The target was the bacterial flagellar protein FlaF, with the sequence: MKDDLPDLSVIEEQALVLSQAAIGLDQARAGKRDPHALTTALEANVEVWVAIRALVDDPATTLQPNICDNLRRLSVFVASTTFMHGLNIPDSTLNTLININLQISEGLLEGAKRRG

The starting binder was a nanobody, numbered here sequentially rather than by an antibody scheme: QLQLQESGPGLVKPSETLSLTCTVSGGSILDPLDDWGWIRQPPGKGLEWIGHIYYLGRTNYNPSLENRVTISVDTSKNQFSLKLSSVTAADTAVYYCARSRLDLRRLLIGSIDYRGQGTLVTVSS

Predicted complex (target, then binder):
């Protein structure tokens, strides 16, 4: 898969991972909410956000403190809502998770363009 | 359309607790992107941020007031509330409830986009 793609910066890779998780959630929602597909999509999304939390908590981070705080807030939402609902997660909550990922992904790509 | 409305007593005695409620209609206070806040404007002075509450009841307060401030939510009524204890005449102000929203593309909280009409609270014997 990766072999045919152009090299990506770390920021562009994070944007891709966020959008891929959002696509998985949307496909599970639209695909009759098959329990296996939904479990896989929810777990993949939580893993993305655990990784984001680790990056913002890293003492070496160069992200501004208020951005780190807002990413932490979102990671708490992602983890807690996924844990609390499980497979009973409402479609409206799935749509919120999808939108969070897609909007952040777009913001990261816009930021990378301005620096590059 | 989102609307915010303050309610509560307009007169509070010194040393007592000021208590206000903001009723939210046209949207949910449970939205994870929203900060639900209180600001005030003493007569002839500028606006002062008091604090806000967001997802899972998390709060941030103005450090100058934090020992006296509690902001809480009642999700069943779609309301959030302010309690300010041990009031003095300096707490006389017009109090507003307000909503700010996290801009996901910038990862920054935006400016207040919805505000109530305000309610005057006078602290007087």
């Amino acid at each position: 898969m990766k072999d045919d793609l152009p090299d990506l910066s770390v920021i562009e890779e994070q944007a891709l991972v966020l959008s891929q998780a959002a696509i998985g959630l949307d496909q599970a929602r639209a695909g009759k909410r098959d329990p296996h597909a939904l479990t896989t999509a929810l777990e993949a999304n939580v893993e993305v956000w655990v990784a984001i939390r680790a990056l913002v908590d890293d003492p070496a981070t160069t992200l501004q403190p208020n951005i780190c705080d807002n990413l932490r807030r979102l990671s708490v939402f992602v983890a807690s809502t996924t844990f609390m609902h499980g497979l009973n997660i409402p479609d409206s909550t799935l749509n919120t998770l999808i939108n969070i990922n897609l909007q952040i992904s777009e913001g990261l790509l816009e930021g990378a363009k301005r620096r590059g | 359309q989102l609307q915010l409305q303050e309610s509560g007593p307009g007169l509070v005695k010194p040393s007592e607790t000021l208590s206000l409620t903001c009723t939210v209609s046209g949207g949910s206070i449970l939205d994870p992107l929203d900060d639900w806040g209180w600001i005030r404007q003493p007569p002839g002075k500028g606006l002062e941020w008091i604090g806000h509450i967001y997802y899972l009841g998390r709060t941030n307060y103005n450090p100058s007031l934090e020992n006296r401030v509690t902001i809480s939510v009642d999700t069943s009524k779609n309301q959030f509330s302010l309690k300010l204890s041990s009031v003095t005449a300096a707490d006389t102000a017009v109090y507003y409830c307000a909503r700010s929203r996290l801009d996901l593309r910038r990862l920054l909280i935006g400016s207040i986009d919805y505000r109530g009409q305000g309610t005057l609270v006078t602290v007087s014997s």

All structures and outcomes described here were computed predictions, not measurements.

When Pro32Ser, Asp34Tyr and Leu107Ile were introduced together, predicted binding became far looser. In the starting nanobody, Pro32 in CDR1 lay against target Phe77 and made a backbone hydrogen bond to target Arg73, which Asp34 only grazed. Leu107 in CDR3 rested on target Ile67, Leu71 and Ile104. The mutant could not be placed reliably on FlaF, so the loss could not be traced to any one mutation.

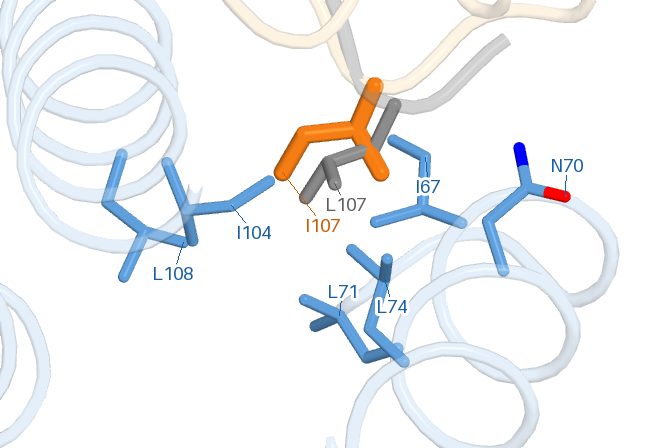
Leu107Ile is shown near target Ile67, Leu71 and Ile104, with the old side chain gray, the new one orange and target residues blue. Each close-up shows one of several predicted models, with close polar atoms joined by dashes; the text follows the consensus of the predictions, so the two can differ.

With the starting design as the baseline, Tyr55Leu in CDR2 lowered predicted affinity. The tyrosine had leaned on target Phe77 and hydrogen-bonded to target Ser80, whereas leucine, with neither ring nor hydroxyl, found no lasting partner. The backbone hydrogen bond from binder Leu33 to target Arg73 also disappeared.

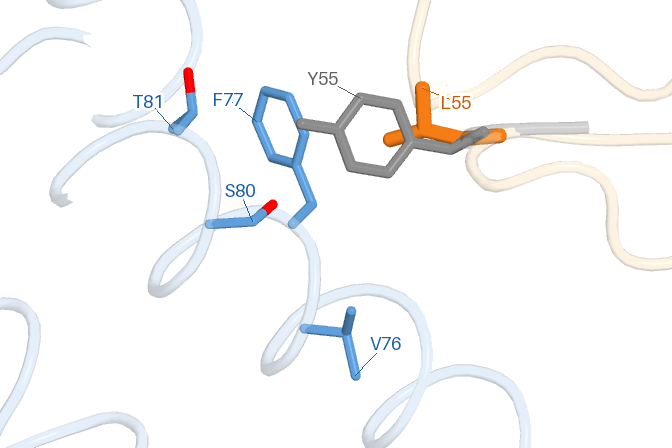
Tyr55Leu is shown beside target Val76, Phe77 and Ser80.

The computed affinity of the Asp34Tyr mutant declined relative to the starting design. Old and new residues alike only brushed target Arg73. Binder Tyr55 gained contact with that arginine but lost its hydrogen bond to target Ser80, and binder Leu33 lost its backbone bond to the arginine. Removing a negative charge near a positive target residue may also have been costly.

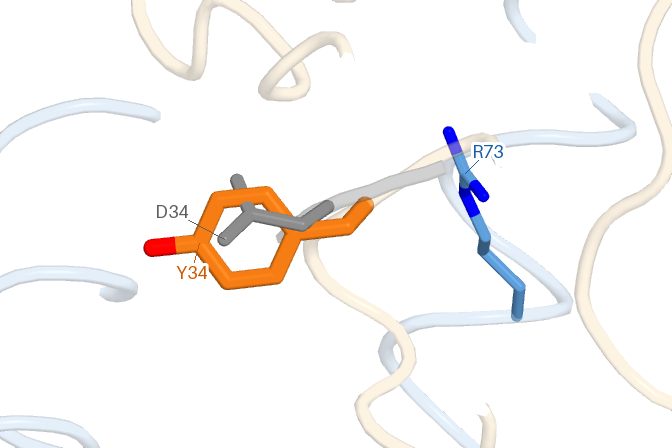
Asp34Tyr is shown next to target Arg73.

Introducing Pro32Leu, Leu33Asn, Leu56Tyr and Leu102Tyr gave much looser predicted binding. These mutations spanned all three loops. Pro32 and Leu33 had made backbone hydrogen bonds to target Arg73, Leu56 had skimmed target Val76, and Leu102 had sat against target Asn70 and Leu74. No dependable complex emerged to separate their effects.

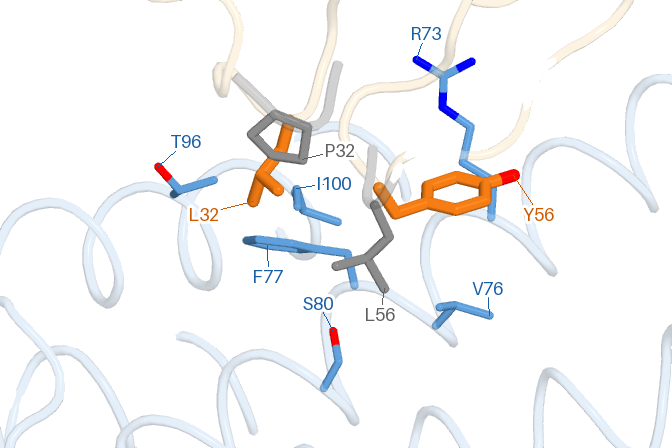
Leu56Tyr and Pro32Leu are overlaid on the earlier design's pose, near target Arg73, Val76 and Phe77.

Against the starting design, Leu108Gln in CDR3 raised predicted affinity, and the mutation was carried forward. Both side chains made only glancing contact with target Asn66, Ile67 and Asn70, so the contacts did not explain the gain. An amide may simply have suited this partly polar edge better than a hydrocarbon did.

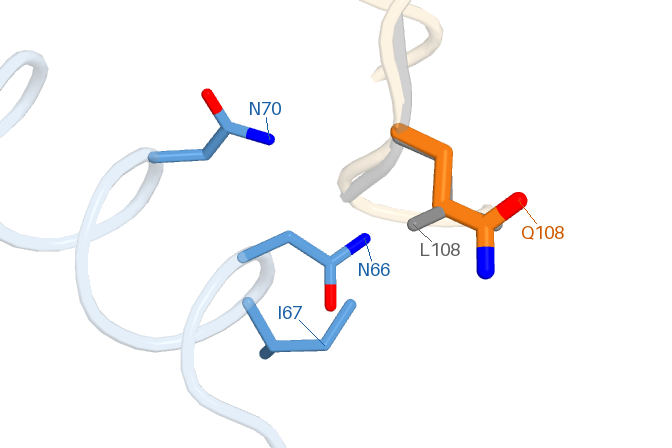
Leu108Gln is shown with target Asn66, Ile67 and Asn70.

For the mutant carrying Tyr54Trp, Leu104Phe and Leu107Ser, modelled affinity fell far below that of the best design so far. Binder Tyr54 had lain against target Arg73, and Leu104 had nestled among target Leu74, Ile100, Gln103 and Ile104. Enlarging one CDR3 leucine while making another small and polar plausibly spoiled the fit to this hydrophobic surface, although there was no trustworthy structure to confirm it.

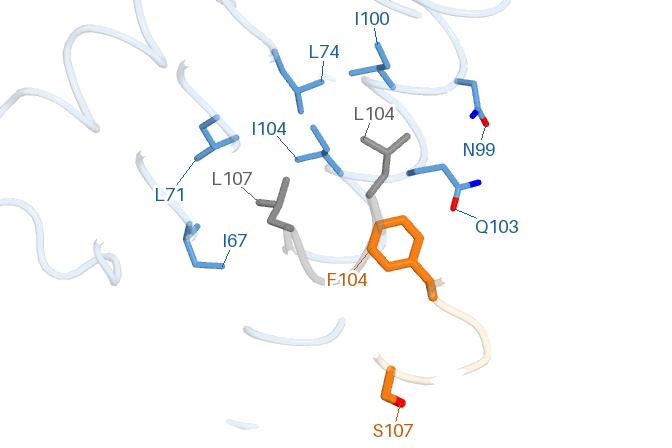
Leu104Phe and Leu107Ser are overlaid on the earlier design's pose, near target Ile67, Leu71, Leu74 and Ile100.

When Ile29Val, Gly57Glu, Arg58Thr and Ser111Pro were introduced, predicted binding tightened, and all four joined Leu108Gln in the best design so far. Of the original residues, only Arg58 had touched FlaF consistently, at Val76, and none of the replacements did so. Binder Leu33 also lost its backbone bond to target Arg73, and binder Tyr55 a contact with target Val76. The contacts therefore left the gain unexplained, though a change in loop shape or charge may have contributed.

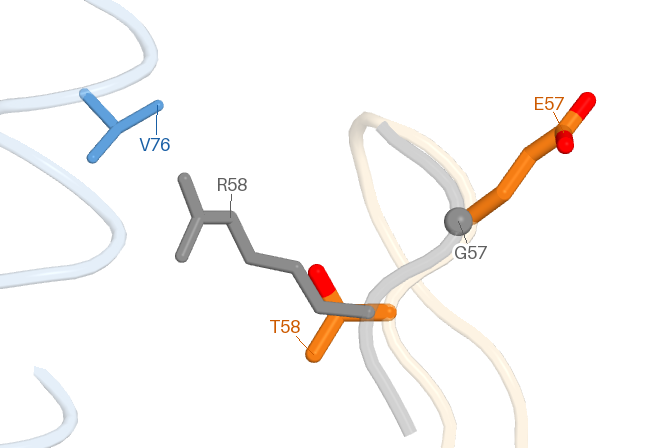
Arg58Thr and Gly57Glu are shown near target Val76.

From this new baseline, Leu104Tyr sharply lowered predicted affinity. The tyrosine still met target Leu74 and Ile100 but gave up target Gln103 and Ile104. CDR1 gained contacts with target Arg73 and Val76, while binder Tyr55 lost its hold on target Phe77 and Ser80. The longer, flat side chain apparently fitted the leucine's site poorly and disturbed other parts of the interface.

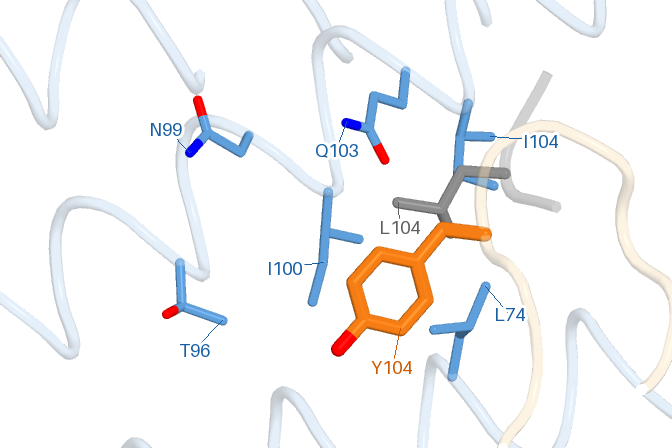
Leu104Tyr is shown among target Leu74, Ile100, Gln103 and Ile104.

With Pro32Trp, Leu104Trp, Leu107Trp and Gln108His, computed affinity declined steeply relative to the best design so far. Large indole rings replaced the compact residues that had met target Phe77 and the aliphatic surface around target Leu71 and Ile104. Crowding was a likely cause, but no reliable binding arrangement was found.

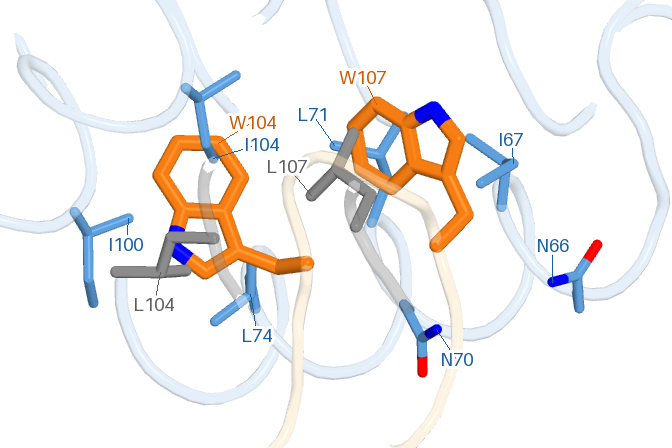
Leu107Trp and Leu104Trp are overlaid on the earlier design's pose, near target Ile67, Leu71, Leu74 and Ile104.

Introducing Leu33Arg, Tyr55Thr, Leu102Ser and Arg105Ser made predicted binding far looser. Arg105 in CDR3 had formed salt bridges with target Glu106 and Glu110, which serine could not replace. The mutations also shortened two other contacting side chains and put a positive charge at a position close to target Arg73. Any of these could have mattered, and the mutant's placement remained uncertain.

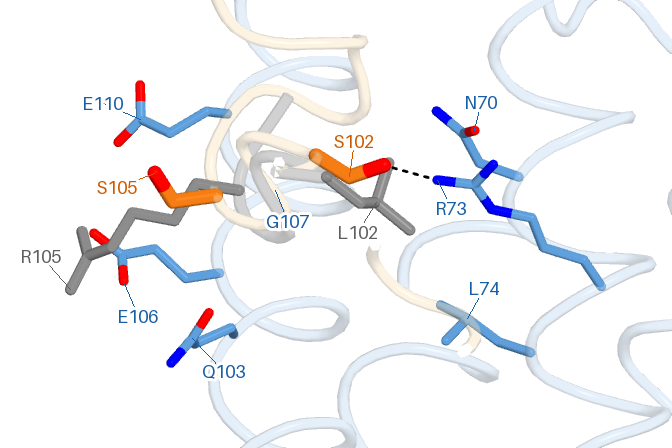
Arg105Ser and Leu102Ser are shown with target Asn70, Leu74, Glu106 and Glu110.

Compared with the best design so far, Leu33Phe, Asn60Tyr and Ile109Val together lowered predicted affinity. Phe33 reached target Leu74, Thr96 and Ile100, whereas leucine had hardly engaged FlaF, and Tyr60 added a hydrogen bond to target Asp69. Val109, like isoleucine, only brushed target Asn70 and Arg73. Binder Leu104 lost contact with target Ile104, but the changes were mostly gains and did not readily explain the decline.

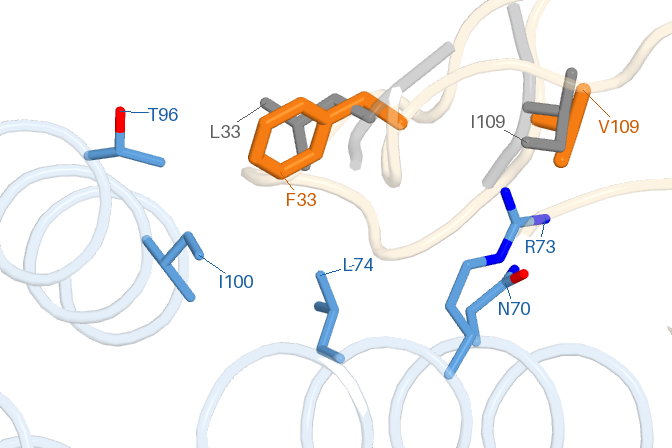
Leu33Phe and Ile109Val are shown with target Asn70, Arg73, Leu74, Thr96 and Ile100.

The modelled affinity of the single Pro32Ser mutant dropped far below that of the best design so far. Serine kept the backbone bond to target Arg73 and added hydrogen bonds to the main chain of target Arg73 and Phe77, but it lay against target Val76 instead of Phe77. Binder Tyr55 also lost target Phe77 and Ser80, and binder Leu104 lost target Ile104. The new polar bonds seemingly could not make up for proline's rigid, nonpolar ring.

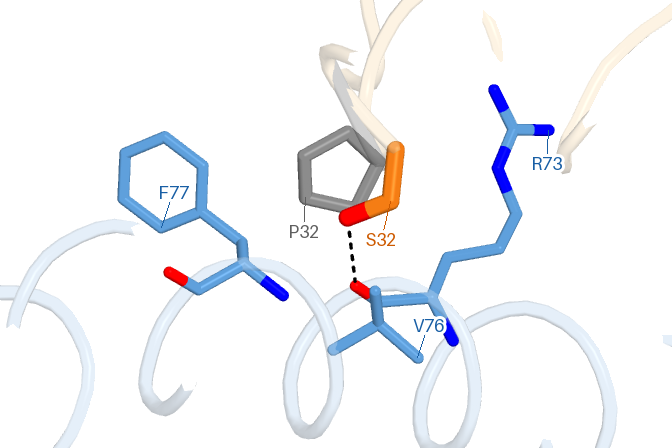
Pro32Ser is shown near target Arg73, Val76 and Phe77, with the old binder overlaid on the new pose.

When Tyr54Lys, Leu102Ala and Arg105His were introduced, predicted binding loosened greatly. Lysine brought a like charge to a position facing target Arg73, alanine removed most of the side chain that had covered target Asn70 and Leu74, and the largely neutral histidine was a doubtful partner for the target glutamates. Without a credible model of the complex, these explanations remained inferences.

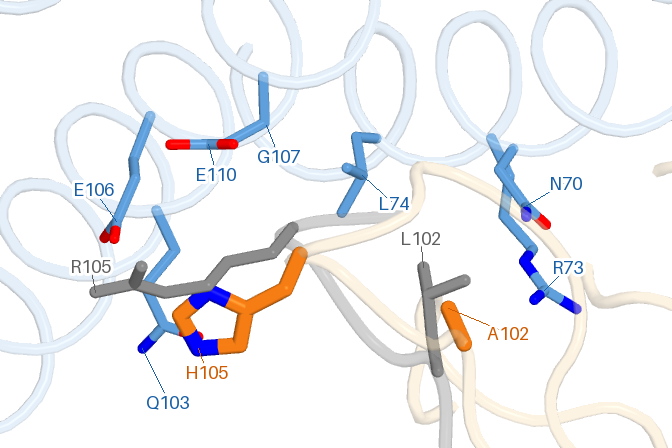
Arg105His and Leu102Ala are shown with target Asn70, Leu74, Glu106 and Glu110.

From the same baseline, Tyr54Ala, Leu102Tyr, Arg105Lys and Ile109Val greatly lowered predicted affinity. The nanobody again had no well-defined position on FlaF. Lysine preserved the positive charge that had paired with target Glu106 and Glu110, so that charge was evidently not enough alongside the other mutations.

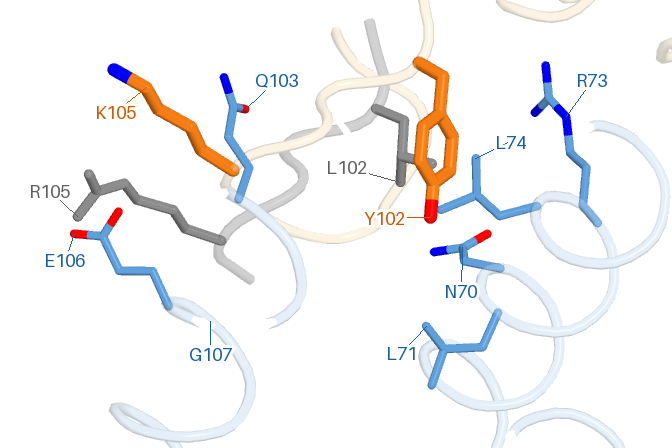
Leu102Tyr and Arg105Lys are shown near target Asn70, Leu74, Gln103 and Glu106.

For the mutant combining Leu33Phe, Tyr54Asn and Asn60Tyr, computed affinity improved over the best design so far, and all three mutations were kept. Phe33 spread across target Leu74, Phe77, Thr96 and Ile100, a largely nonpolar patch suited to an aromatic ring, while Tyr60 both lay against target Asp69 and hydrogen-bonded to it. Asn54 scarcely reached target Arg73. Binder Tyr55 settled against that arginine instead, trading its earlier contacts for hydrogen bonds to the main chain of target Arg73 and Phe77.

Leu33Phe and Asn60Tyr had fared worse on the same background when accompanied by Ile109Val. The difference therefore lay in introducing Asn54, retaining Ile109, or both. The smaller residue at position 54 may have given Tyr55 room to move.

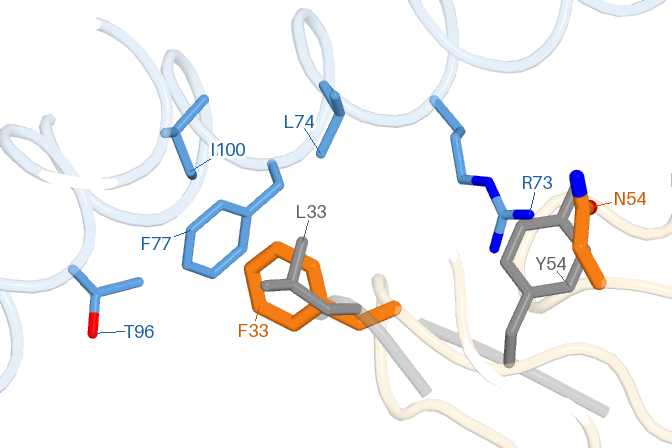
Leu33Phe and Tyr54Asn are shown with target Arg73, Leu74, Phe77, Thr96 and Ile100.

Introducing Leu102His into this design gave far looser predicted binding. The leucine had fitted against target Asn70, Arg73 and Leu74, and its replacement alone left no convincing complex. This suggested that the site favored an aliphatic side chain over a polar ring, consistent with the earlier mutants carrying tyrosine, serine or alanine there.

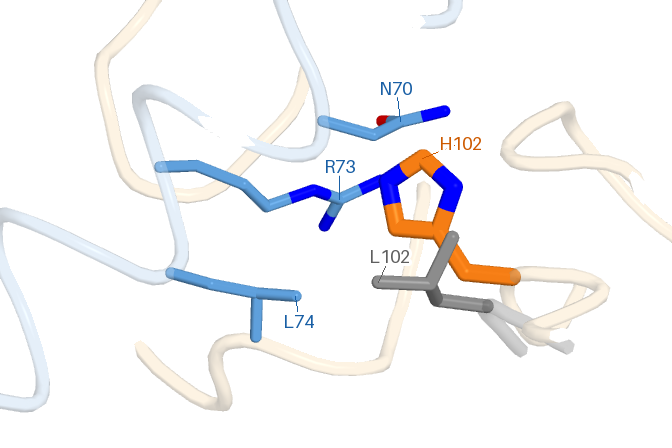
Leu102His is overlaid on the earlier design's pose, beside target Asn70, Arg73 and Leu74.

With the best design so far as the baseline, Arg105Asn, Leu107Trp and Gln108Met sharply lowered predicted affinity. Trp107 kept the leucine's contacts and added target Gly107 and Leu108, while binder Met108 stayed peripheral. Asn105, however, lost the salt bridges to target Glu106 and Glu110. That loss was a plausible cause, although it was not tested alone.

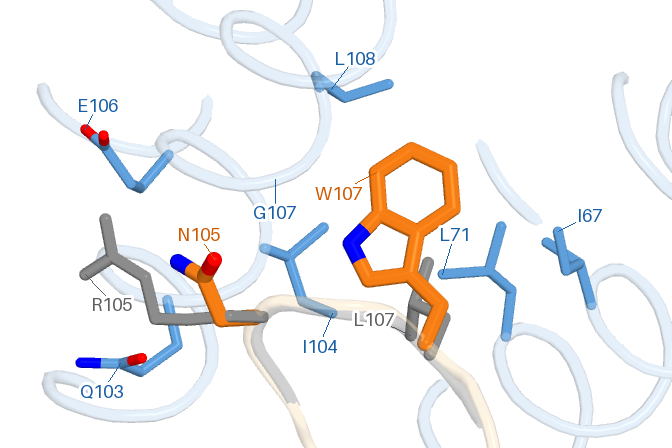
Leu107Trp and Arg105Asn are shown with target Ile67, Leu71, Ile104 and Glu106.

The modelled affinity of the Pro32Tyr mutant declined steeply relative to the best design so far. Tyrosine preserved the backbone bond to target Arg73 and the contact with target Phe77. Elsewhere, binder Tyr55 lost its bond to the main chain of target Phe77, and binder Tyr60 no longer lay against target Asp69. These changes seemed modest for so large a decline. Since serine had also fared badly, proline's restraint of the CDR1 backbone may have been what mattered.

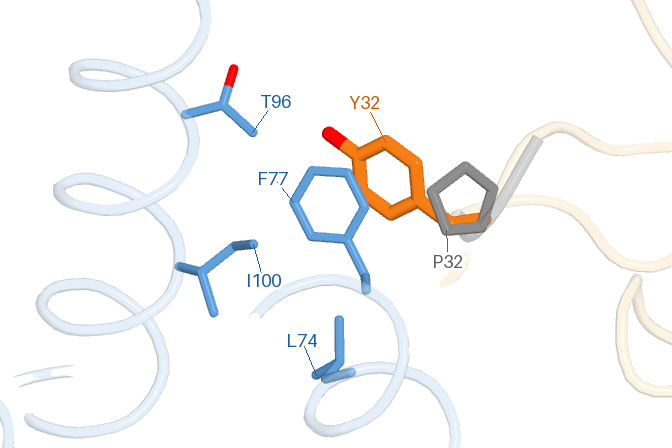
Pro32Tyr is shown near target Leu74, Phe77, Thr96 and Ile100.

The best design overall carried Ile29Val, Leu33Phe, Tyr54Asn, Gly57Glu, Arg58Thr, Asn60Tyr, Leu108Gln and Ser111Pro. Its interface was modelled with confidence, and it was predicted to bind far better than the starting nanobody. Its sequence was: QLQLQESGPGLVKPSETLSLTCTVSGGSVLDPFDDWGWIRQPPGKGLEWIGHINYLETTYYNPSLENRVTISVDTSKNQFSLKLSSVTAADTAVYYCARSRLDLRRLQIGPIDYRGQGTLVTVSS

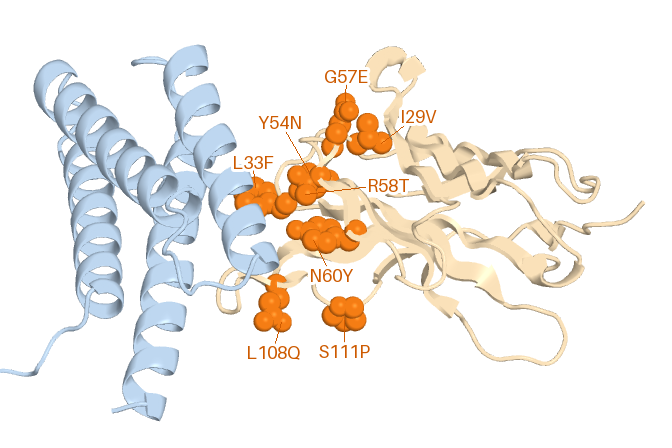
The whole final complex is shown with FlaF pale blue, the nanobody pale orange and the side chains that differ from the start as orange spheres.

Taken together, the predictions favored a binder that covered the hydrophobic helical surface of FlaF, including Ile67, Leu71, Leu74, Ile100 and Ile104, with leucines at CDR3 positions 102, 104 and 107. Beside them, binder Arg105 paired with target Glu106 and Glu110. Single mutations supported the preference for Leu102 and Leu104, whereas the evidence for Arg105 and Leu107 came only from contacts and combined mutations.

Around target Arg73 and Phe77, the predictions favored a rigid proline at binder position 32 and a tyrosine, able both to pack and to hydrogen-bond, at 55. Binder Asp35, which was never varied, supplied a salt bridge to the arginine. An aromatic Phe33 on the nonpolar patch and Tyr60 facing target Asp69 were favored in combination with the smaller Asn54, and glutamine was preferred to leucine at the binder's peripheral position 108.

The changes to avoid were replacing binder Pro32, exchanging Tyr55 for leucine, putting bulky or polar rings at 102 or 104, and probably removing Asp34 or Arg105. Added contacts were a poor guide on their own, because several mutants gained them and were still predicted to bind more weakly.